# Minibinder interface review: a betaproteobacterial HIRAN protein

Target, a HIRAN protein from Betaproteobacteria: MYRRQFIKAFAAAFAGLATSSVAQGRTYLPDQTRTKLLQISSIAGFQYYQGDKVWPQLVQGQQITLQREPTNTYDARAVAVYWEQQKLGFIPRLDNAAISQLLDRGEVLRANIYSLAESDNPWERVEVEVRWVI

Starting binder: SKEERKDIVIEFIQIYNALKRKYARKLFKKEAKKLLKKNKGLSKKKKKKLIRKLMEKFMAKGKYGGEFDEFDFDFLFDIFLDDQ

Computed backbone of the complex, before any changes:
């Protein structure tokens, strides 16, 4: 019974990540640059950086900065996530293969806060929308 | 056109991410079952903490993507984004 509860919660989190790519919402920023949705991802390590400190200031639609960390000894494909100059964590390693390599090729990506939710699970608190500039 | 080629690349990326997540979910379920079986005697709170730590490992380390972890997009990007 307890095992099934955790498995159901995990499956719902993964299903939410997979299905959130079809969610449509207007960006809160005026933007005439054409972009296309690439992926929607959680933030890994949200509890280990400045996320808890800045949580009350985060608002859906705010700009997110993606920062490549090619010298990261734990993950050569690491992509750090910033709100303003505050580190929130990383794009999950499970999701970073394509975007890290697009960034390395000089492709222009934009990111913003797609959703916010209170949760005991840090990976459920913030979703980041990553879009490719066309 | 260039936009059409980016559409094709986006579709490949989205399918790749979905397949990698599906593989990781299967592996996570397997590891979670083993972890809870080995720790039947723990309180509900401690079991939840163990599963949380396992999920954080899957999110941060990515080793559980198998052959998807080694996939290199350079070939796809060369075909569709370069050599116009």
């Amino acid at each position: 019974m307890y095992r099934r509860q955790f498995i159901k919660a995990f499956a719902a989190a993964f299903a939410g990540l997979a299905t959130s790519s079809v969610a449509q919402g207007r960006t809160y920023l005026p933007d005439q640059t054409r972009t296309k949705l690439l992926q929607i991802s959680s933030i890994a390590g949200f509890q280990y950086y400045q996320g808890d400190k800045v949580w009350p200031q985060l608002v859906q639609g705010q700009q997110i900065t993606l920062q490549r960390e090619p010298t990261n000894t734990y993950d050569a494909r690491a992509v750090a996530v910033y709100w303003e100059q505050q580190k929130l964590g990383f794009i999950p390693r499970l999701d970073n293969a394509a975007i890290s390599q697009l960034l390395d090729r000089g492709e222009v990506l934009r990111a913003n806060i797609y959703s916010l939710a209170e949760s005991d699970n840090p990976w459920e608190r913030v979703e980041v929308e990553v879009r490719w500039v066309i | 056109s260039k936009e059409e080629r980016k559409d094709i690349v986006i579709e490949f990326i989205q399918i790749y991410n979905a397949l990698k997540r599906k593989y990781a979910r299967k592996l996570f379920k397997k590891e979670a079952k083993k972890l809870l079986k080995k720790n039947k005697g723990l309180s509900k709170k401690k079991k939840k903490k163990l599963i949380r730590k396992l999920m954080e490992k899957f999110m941060a380390k990515g080793k559980y993507g198998g052959e998807f972890d080694e996939f290199d997009f350079d070939f796809l990007f060369d075909i569709f984004l370069d050599d116009q």

All structures and effects described here were predicted by computer, with no binding measured.

## Helix 3 and the first helix

Trial 1, Lys2→Arg + Phe73→Tyr, left predicted affinity about level with the starting binder, the first parent. Arg2 formed a new salt bridge with target Glu107. In helix 3, Tyr73 kept the phenylalanine's packing on target Ala97 and Ala98 and its backbone hydrogen bond to Gln101, but no longer packed on that glutamine. The parent stayed.

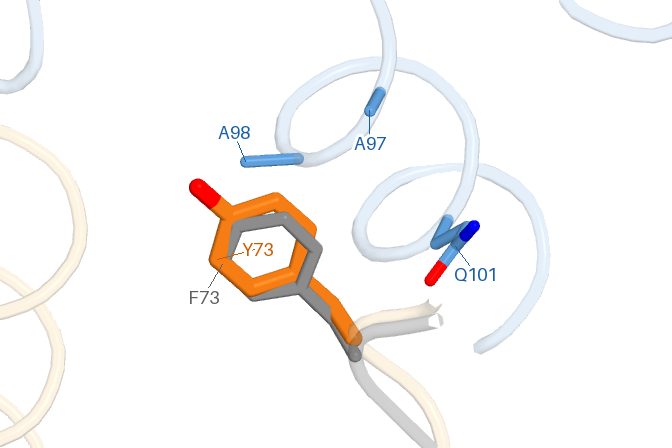
Phe73→Tyr beside target Ala97, Ala98 and Gln101, with the old side chain gray, the new one orange and target residues blue. Dashes in these pictures mark polar contacts in a single prediction; the description keeps to bonds found in a majority of the models.

In trial 2, Leu36→Tyr + Leu81→Tyr underperformed in silico and was dropped. Binder position 36 made no steady contact in either form. Tyr81 kept the leucine's contact with target Trp132 and also reached Glu107, so the contacts did not explain the decline.

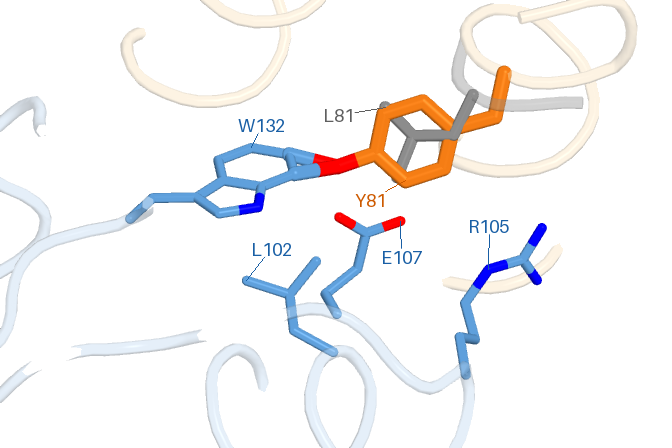
Leu81→Tyr among target Leu102, Arg105, Glu107 and Trp132.

Trial 3 combined Arg21→Ser + Lys48→Arg + Glu56→Arg + Phe73→Met. Predicted affinity was far lower, and the binder could not be placed reliably. In the parent, Arg21 had paired with target Asp95 and hydrogen-bonded to the Ile40 backbone, both probably beyond serine's reach. Glu56 had bonded to target Gln47 and Tyr48, and its charge was now reversed. With the ring at binder position 73 also gone, no single cause could be assigned.

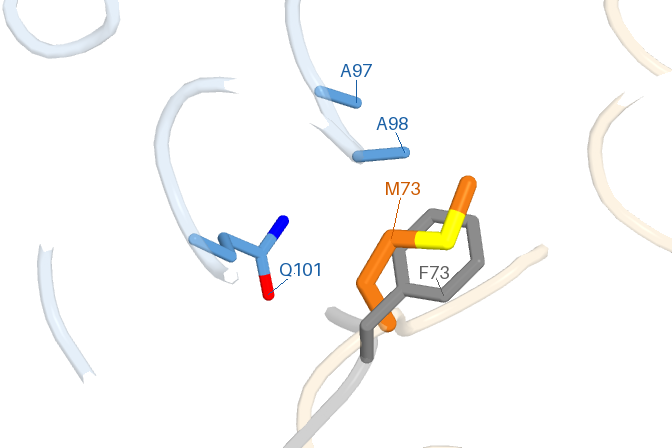
Phe73→Met with target Ala97, Ala98 and Gln101.

Glu3→Asp + Arg25→Ser, both in helix 1, lowered predicted affinity in trial 4. Glu3 had formed salt bridges with target Arg34 and Lys36, whereas Asp3 only rested against Lys36, suggesting that the acid needed glutamate's length. Ser25 lost the arginine's contact with target Phe10, and binder Arg21 lost its bond to target Ile40. The parent was kept.

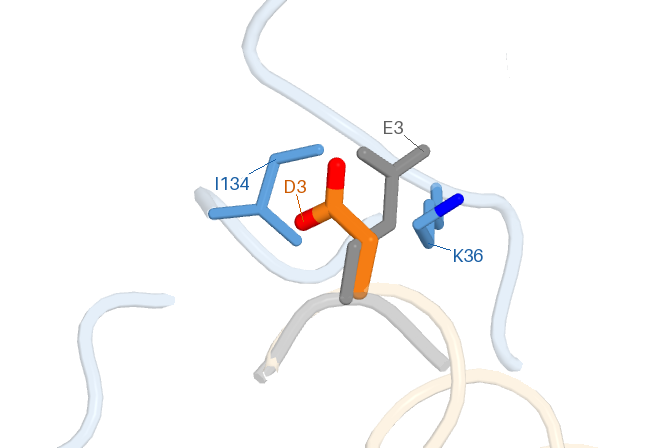
Glu3→Asp near target Lys36 and Ile134.

## Helix 2 and the adjoining loop

Trial 5, Arg25→Lys + Lys61→Asn, performed much like the parent in silico and was not retained. Lys25 gave up the contact with target Phe10. In the loop after helix 2, Asn61 made a backbone hydrogen bond to target Arg93, which the lysine had only grazed. Either both effects were small or they offset each other.

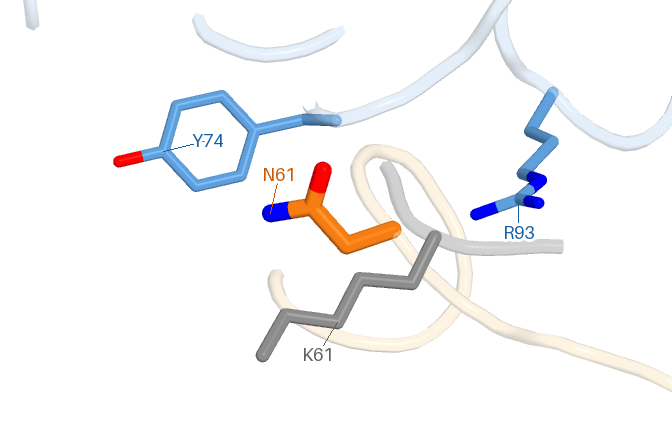
Lys61→Asn near target Tyr74 and Arg93.

With Gln14→Pro + Ala24→Ser + Lys33→Glu + Lys48→Gln, trial 6 underperformed by a wide margin in silico, yielding no trustworthy pose. Gln14 had hydrogen-bonded to the backbone of target Leu37 and Leu38, Ala24 had touched target Leu94, and neither lysine had made steady contact. Proline lacks a backbone NH and may have disrupted helix 1, though it was not tested alone.

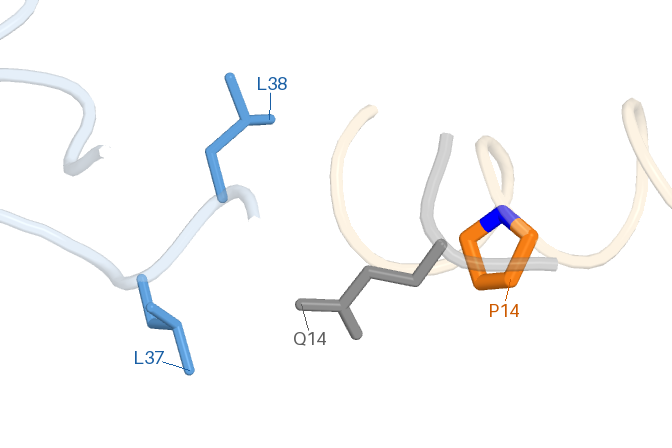
Gln14→Pro beside target Leu37 and Leu38.

Trial 7 introduced Asp7→Asn + Lys37→Arg + Met59→Ala + Asp82→Glu, and predicted affinity was lower. Asn7 reduced a salt bridge with target Lys36 to a hydrogen bond, while Glu82 lost the aspartate's pairing with target Arg105. Met59 had packed on target Pro92 and shared a backbone bond with Arg93, but alanine hardly reached the surface. Binder position 37 stayed clear of the target. The pose shifted, and any of these losses could have contributed.

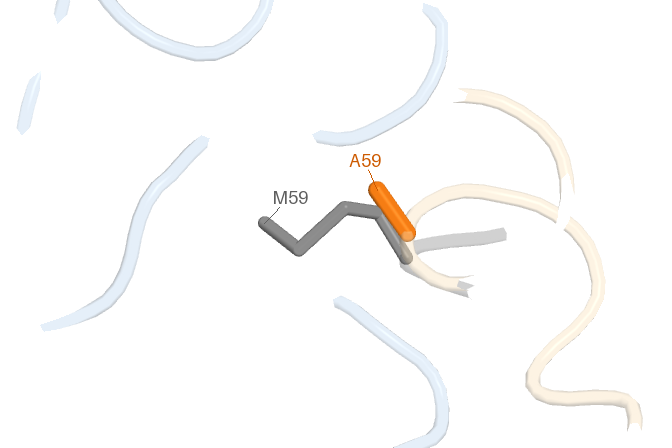
Met59→Ala, with no target residue close enough to draw.

In trial 8, Met55→Gln + Lys61→Asn outperformed the parent in silico and replaced it. In helix 2, Met55 had packed on target Phe10, Phe14 and Trp123, whereas Gln55 held only Trp123. Asn61 again bonded to target Arg93. Binder Lys48 and Arg52 gained salt bridges with target Asp120, although Glu56 lost its hydrogen bonds. Since Asn61 had brought no net gain in trial 5, the glutamine was the likelier contributor, perhaps by letting the helix settle toward Asp120.

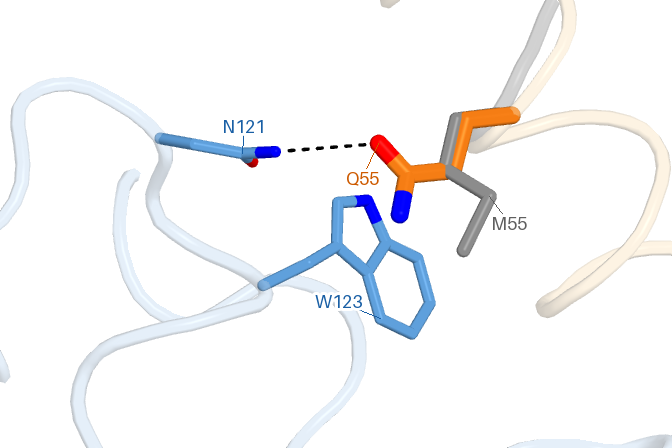
Met55→Gln beside target Asn121 and Trp123.

## The target's strands and neighboring helix

Trial 9, Ile10→Val + Phe12→Val + Gln14→Trp + Glu56→Leu, underperformed the new parent in silico. The shorter Val10 lost target Leu38, and Val12 traded target Phe10 and Ala11 for Phe14. Trp14 preserved the bonds to the target's Leu37–Leu38 backbone and added packing there, while Leu56 stayed on target Trp123. The salt bridges to target Asp120 disappeared. Those losses and thinner aliphatic packing may have outweighed the added ring.

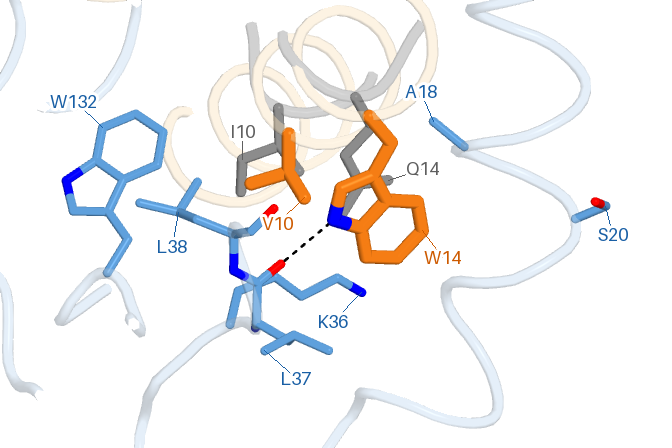
Ile10→Val and Gln14→Trp with target Ala18, Ser20, Lys36, Leu37, Leu38 and Trp132.

Predicted affinity hardly moved with Lys6→Met + Ala60→Asn in trial 10, so the parent stayed. Met6 kept the lysine's packing on target Trp132 and Ile134 but lacked the charged tip that had bonded to Glu107 and the Val133 backbone. In a shifted pose, Asn60 added contact with target Ala44 and a hydrogen bond to the Arg93 backbone, while binder Asn61 lost its bond to that arginine.

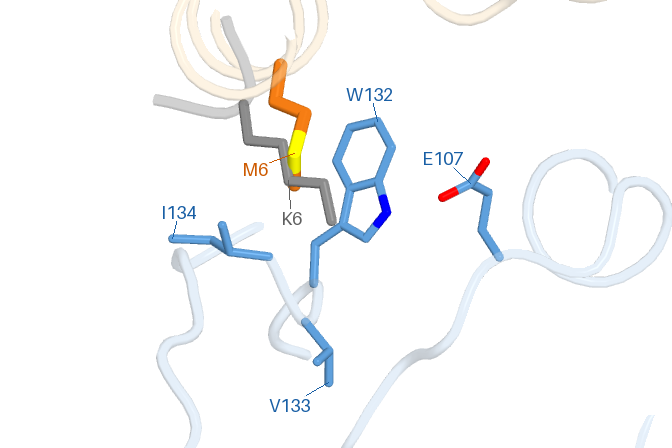
Lys6→Met among target Glu107, Trp132, Val133 and Ile134.

Trial 11 made the changes Asn17→Leu + Gly65→Leu + Phe73→Tyr + Asp74→Asn. Predicted affinity was higher, and this design became the parent. Leu17 exchanged a hydrogen bond to target Gln39 for packing on Gln39 and Asp95, plausibly because leucine could cover the carbon portions of those polar side chains. Leu65 only brushed target Leu94. Tyr73 kept the earlier ring's packing and added a backbone bond to target Gln101, while Asn74 surrendered a salt bridge to target Arg105. Elsewhere, binder Ile13 reached target Leu38 and Asp69 paired with target Arg93. No change was isolated, although Tyr73 had brought no net gain in trial 1.

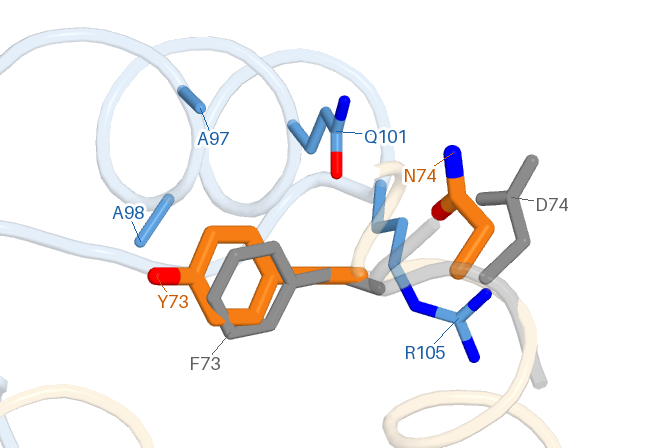
Phe73→Tyr and Asp74→Asn beside target Ala97, Ala98, Gln101 and Arg105.

## Around target Leu94, Trp123 and the strand edge

Trial 12, Lys20→Gln + Arg25→Gln + Leu36→Ile + Met59→Phe, roughly matched the parent in silico and was set aside. Gln20 kept the hydrogen bond to the target's Leu94 backbone without the lysine's packing. Gln25 and Ile36 lost target Ala11 and Arg3, respectively. Phe59 held target Leu94 and Trp123 but lost methionine's packing on Phe10 and Phe14 and its backbone bonds. As the pose shifted, binder Ala60 bonded to the target's Arg93 backbone, possibly compensating.

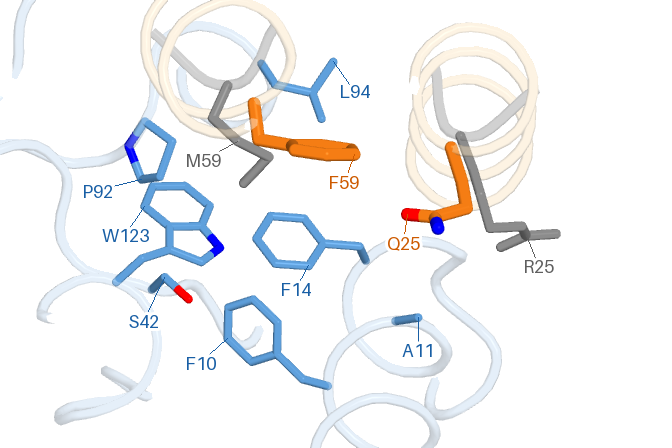
Met59→Phe and Arg25→Gln with target Phe10, Ala11, Phe14, Ser42, Pro92, Leu94 and Trp123.

Asp7→Glu + Ile13→Val made little difference to predicted affinity in trial 13, and the parent stood. Glu7 retained the salt bridge with target Lys36, though binder Glu3 lost its own. Val13 still packed on target Leu38 and Ala98, so a slightly smaller branched side chain appeared sufficient.

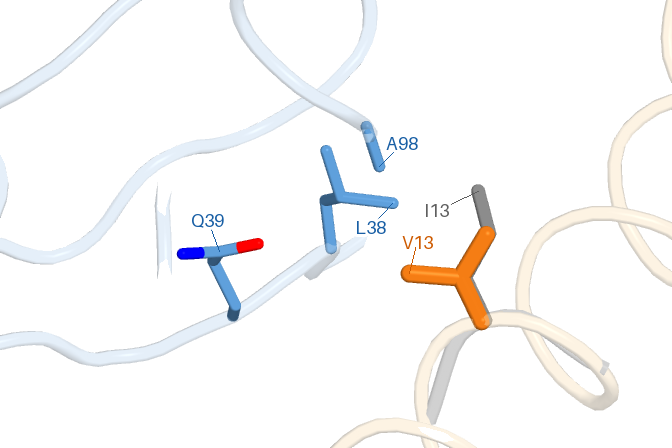
Ile13→Val near target Leu38, Gln39 and Ala98.

In trial 14, Gln14→Asn + Leu19→Ile + Ile51→Lys + Met59→Tyr came out about even in silico and was not adopted. The shorter Asn14 lost the bonds to target Leu37 and Leu38, Lys51 lost target Phe6, and binder position 19 remained uninvolved. Tyr59, like phenylalanine, packed on target Leu94 and Trp123 in a shifted pose. New helix 1 contacts with target Ile7, Ala11 and Ala18 may have balanced the losses, so Gln14's bonds did not look essential.

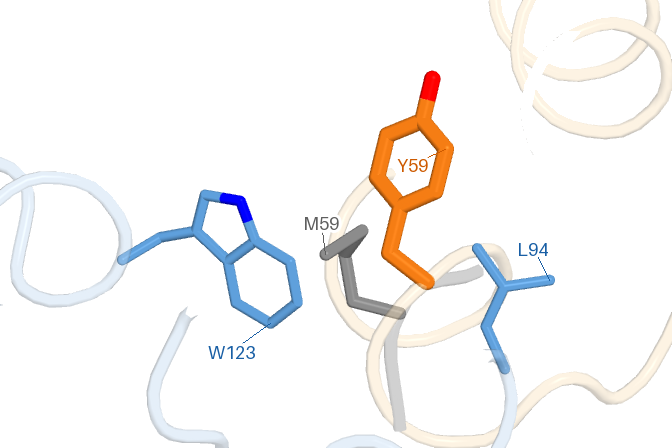
Met59→Tyr beside target Leu94 and Trp123.

Trial 15 tested Lys20→Tyr + Arg21→Ser + Ala24→Lys + Phe71→Met, and predicted affinity was much lower. Tyr20 preserved the contacts with target Leu94, and Met71 kept a backbone bond to target Arg77 while adding another to Gln101. Ser21, however, lost both target Ile40 and Asp95, and binder Met59 lost its backbone bonds. Lys24 moved from target Phe14 to Leu94 and paired with Asp95, without rescuing the design. Both trials containing Ser21 had declined sharply, implicating the arginine without isolating it.

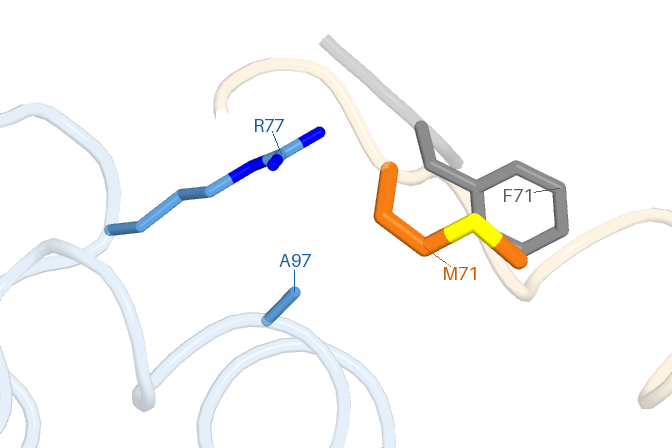
Phe71→Met near target Arg77 and Ala97.

The pair Ala32→Ile + Ala60→Leu left predicted affinity essentially unchanged in trial 16 and was discarded. Ile32 lost alanine's contact with target Ile7. Leu60 skimmed target Arg93 and Trp123 as alanine had, and came similarly near Ala44 and Pro92. Extra bulk produced no firm packing at either site.

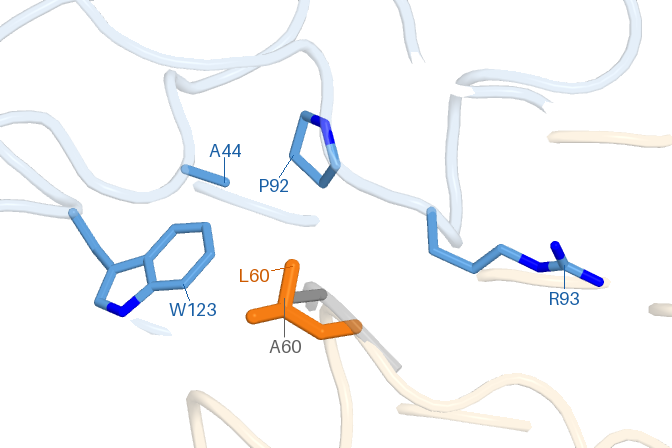
Ala60→Leu among target Ala44, Pro92, Arg93 and Trp123.

Trial 17, Gln55→Leu + Asp72→Tyr, heavily underperformed in silico. In this parent, Gln55 had packed on target Phe10 and Trp123 and hydrogen-bonded to Asn121. Leucine could not make that bond and only grazed Asn121 and Trp123. Tyr72 lost the aspartate's faint contacts with target Arg77 and Gln101. The pose moved, separating binder Arg52 from its salt bridge to target Asp120 and Met59 from its packing on target Leu94. Position 55 may have needed a long, unbranched side chain, as both methionine and glutamine provided, but Tyr72 could also have been responsible.

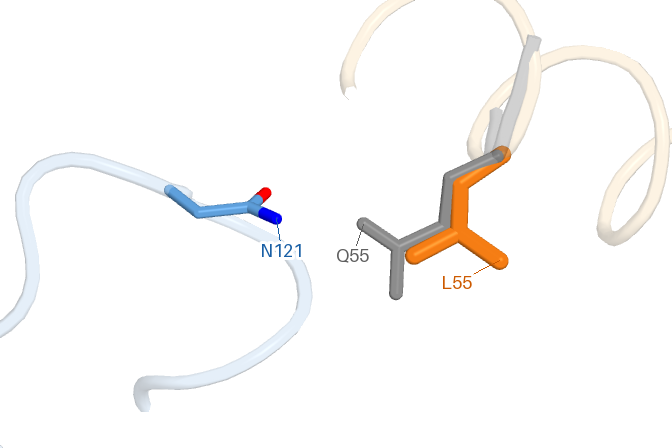
Gln55→Leu beside target Asn121.

With Val9→Pro + Lys48→Arg in trial 18, predicted affinity was about the same, and the parent remained. Pro9 still packed on target Trp132, despite proline's usual cost in a helix. Arg48 lost the lysine's contacts with target Phe6 and Asp120, and binder Arg52 also lost its salt bridge to Asp120. New contacts from binder Asn74 to target Arg105 and from Leu81 to target Glu107 may have compensated, but the Asp120 pairings seemed dispensable here.

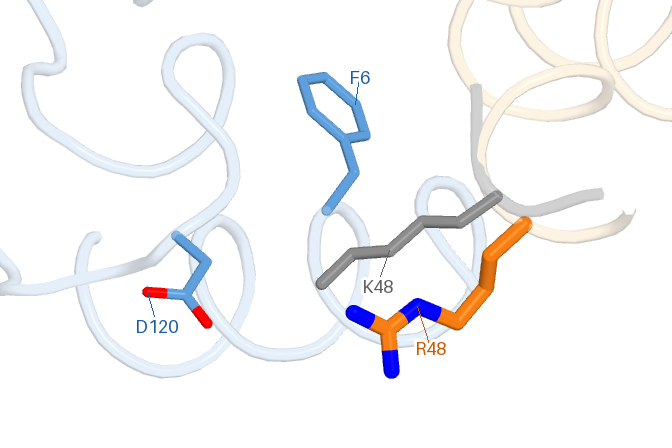
Lys48→Arg near target Phe6 and Asp120.

## What the target wants from a binder

The best design came from trial 11 and carried Asn17→Leu + Met55→Gln + Lys61→Asn + Gly65→Leu + Phe73→Tyr + Asp74→Asn. It far outperformed the starting binder in silico, with a confidently modelled interface.

Final binder: SKEERKDIVIEFIQIYLALKRKYARKLFKKEAKKLLKKNKGLSKKKKKKLIRKLQEKFMANGKYLGEFDEFDYNFLFDIFLDDQ

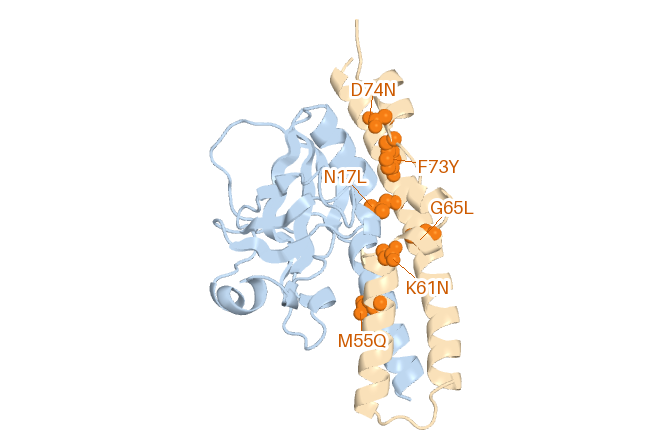
The final complex, with the target pale blue, the binder pale orange and side chains that differ from the start as orange spheres.

The predictions favored hydrophobic cover of target Leu38, Ala98 and Trp132 by binder Val9, Ile10, Ile13 and Leu81, with Leu17 against target Gln39 and Asp95. They also favored an aromatic ring at binder position 73 over target Ala97 and Ala98, glutamine at 55 between target Asn121 and Trp123, and a large side chain at 59, whether methionine, phenylalanine or tyrosine.

Among charged residues, Arg21 facing target Asp95 and the Ile40 backbone had the strongest support. The better predictions also kept glutamate at binder position 3 for target Arg34, either acid at 7 for target Lys36, and aspartates at 78 and 82 for target Arg105.

The predictions disfavored designs that shortened binder positions 3, 10, 21 or 59, placed proline at 14, or combined Leu55 with Tyr72. Because every trial combined changes, these preferences remained inferences, and added contacts alone, as with Tyr81, did not ensure higher predicted affinity.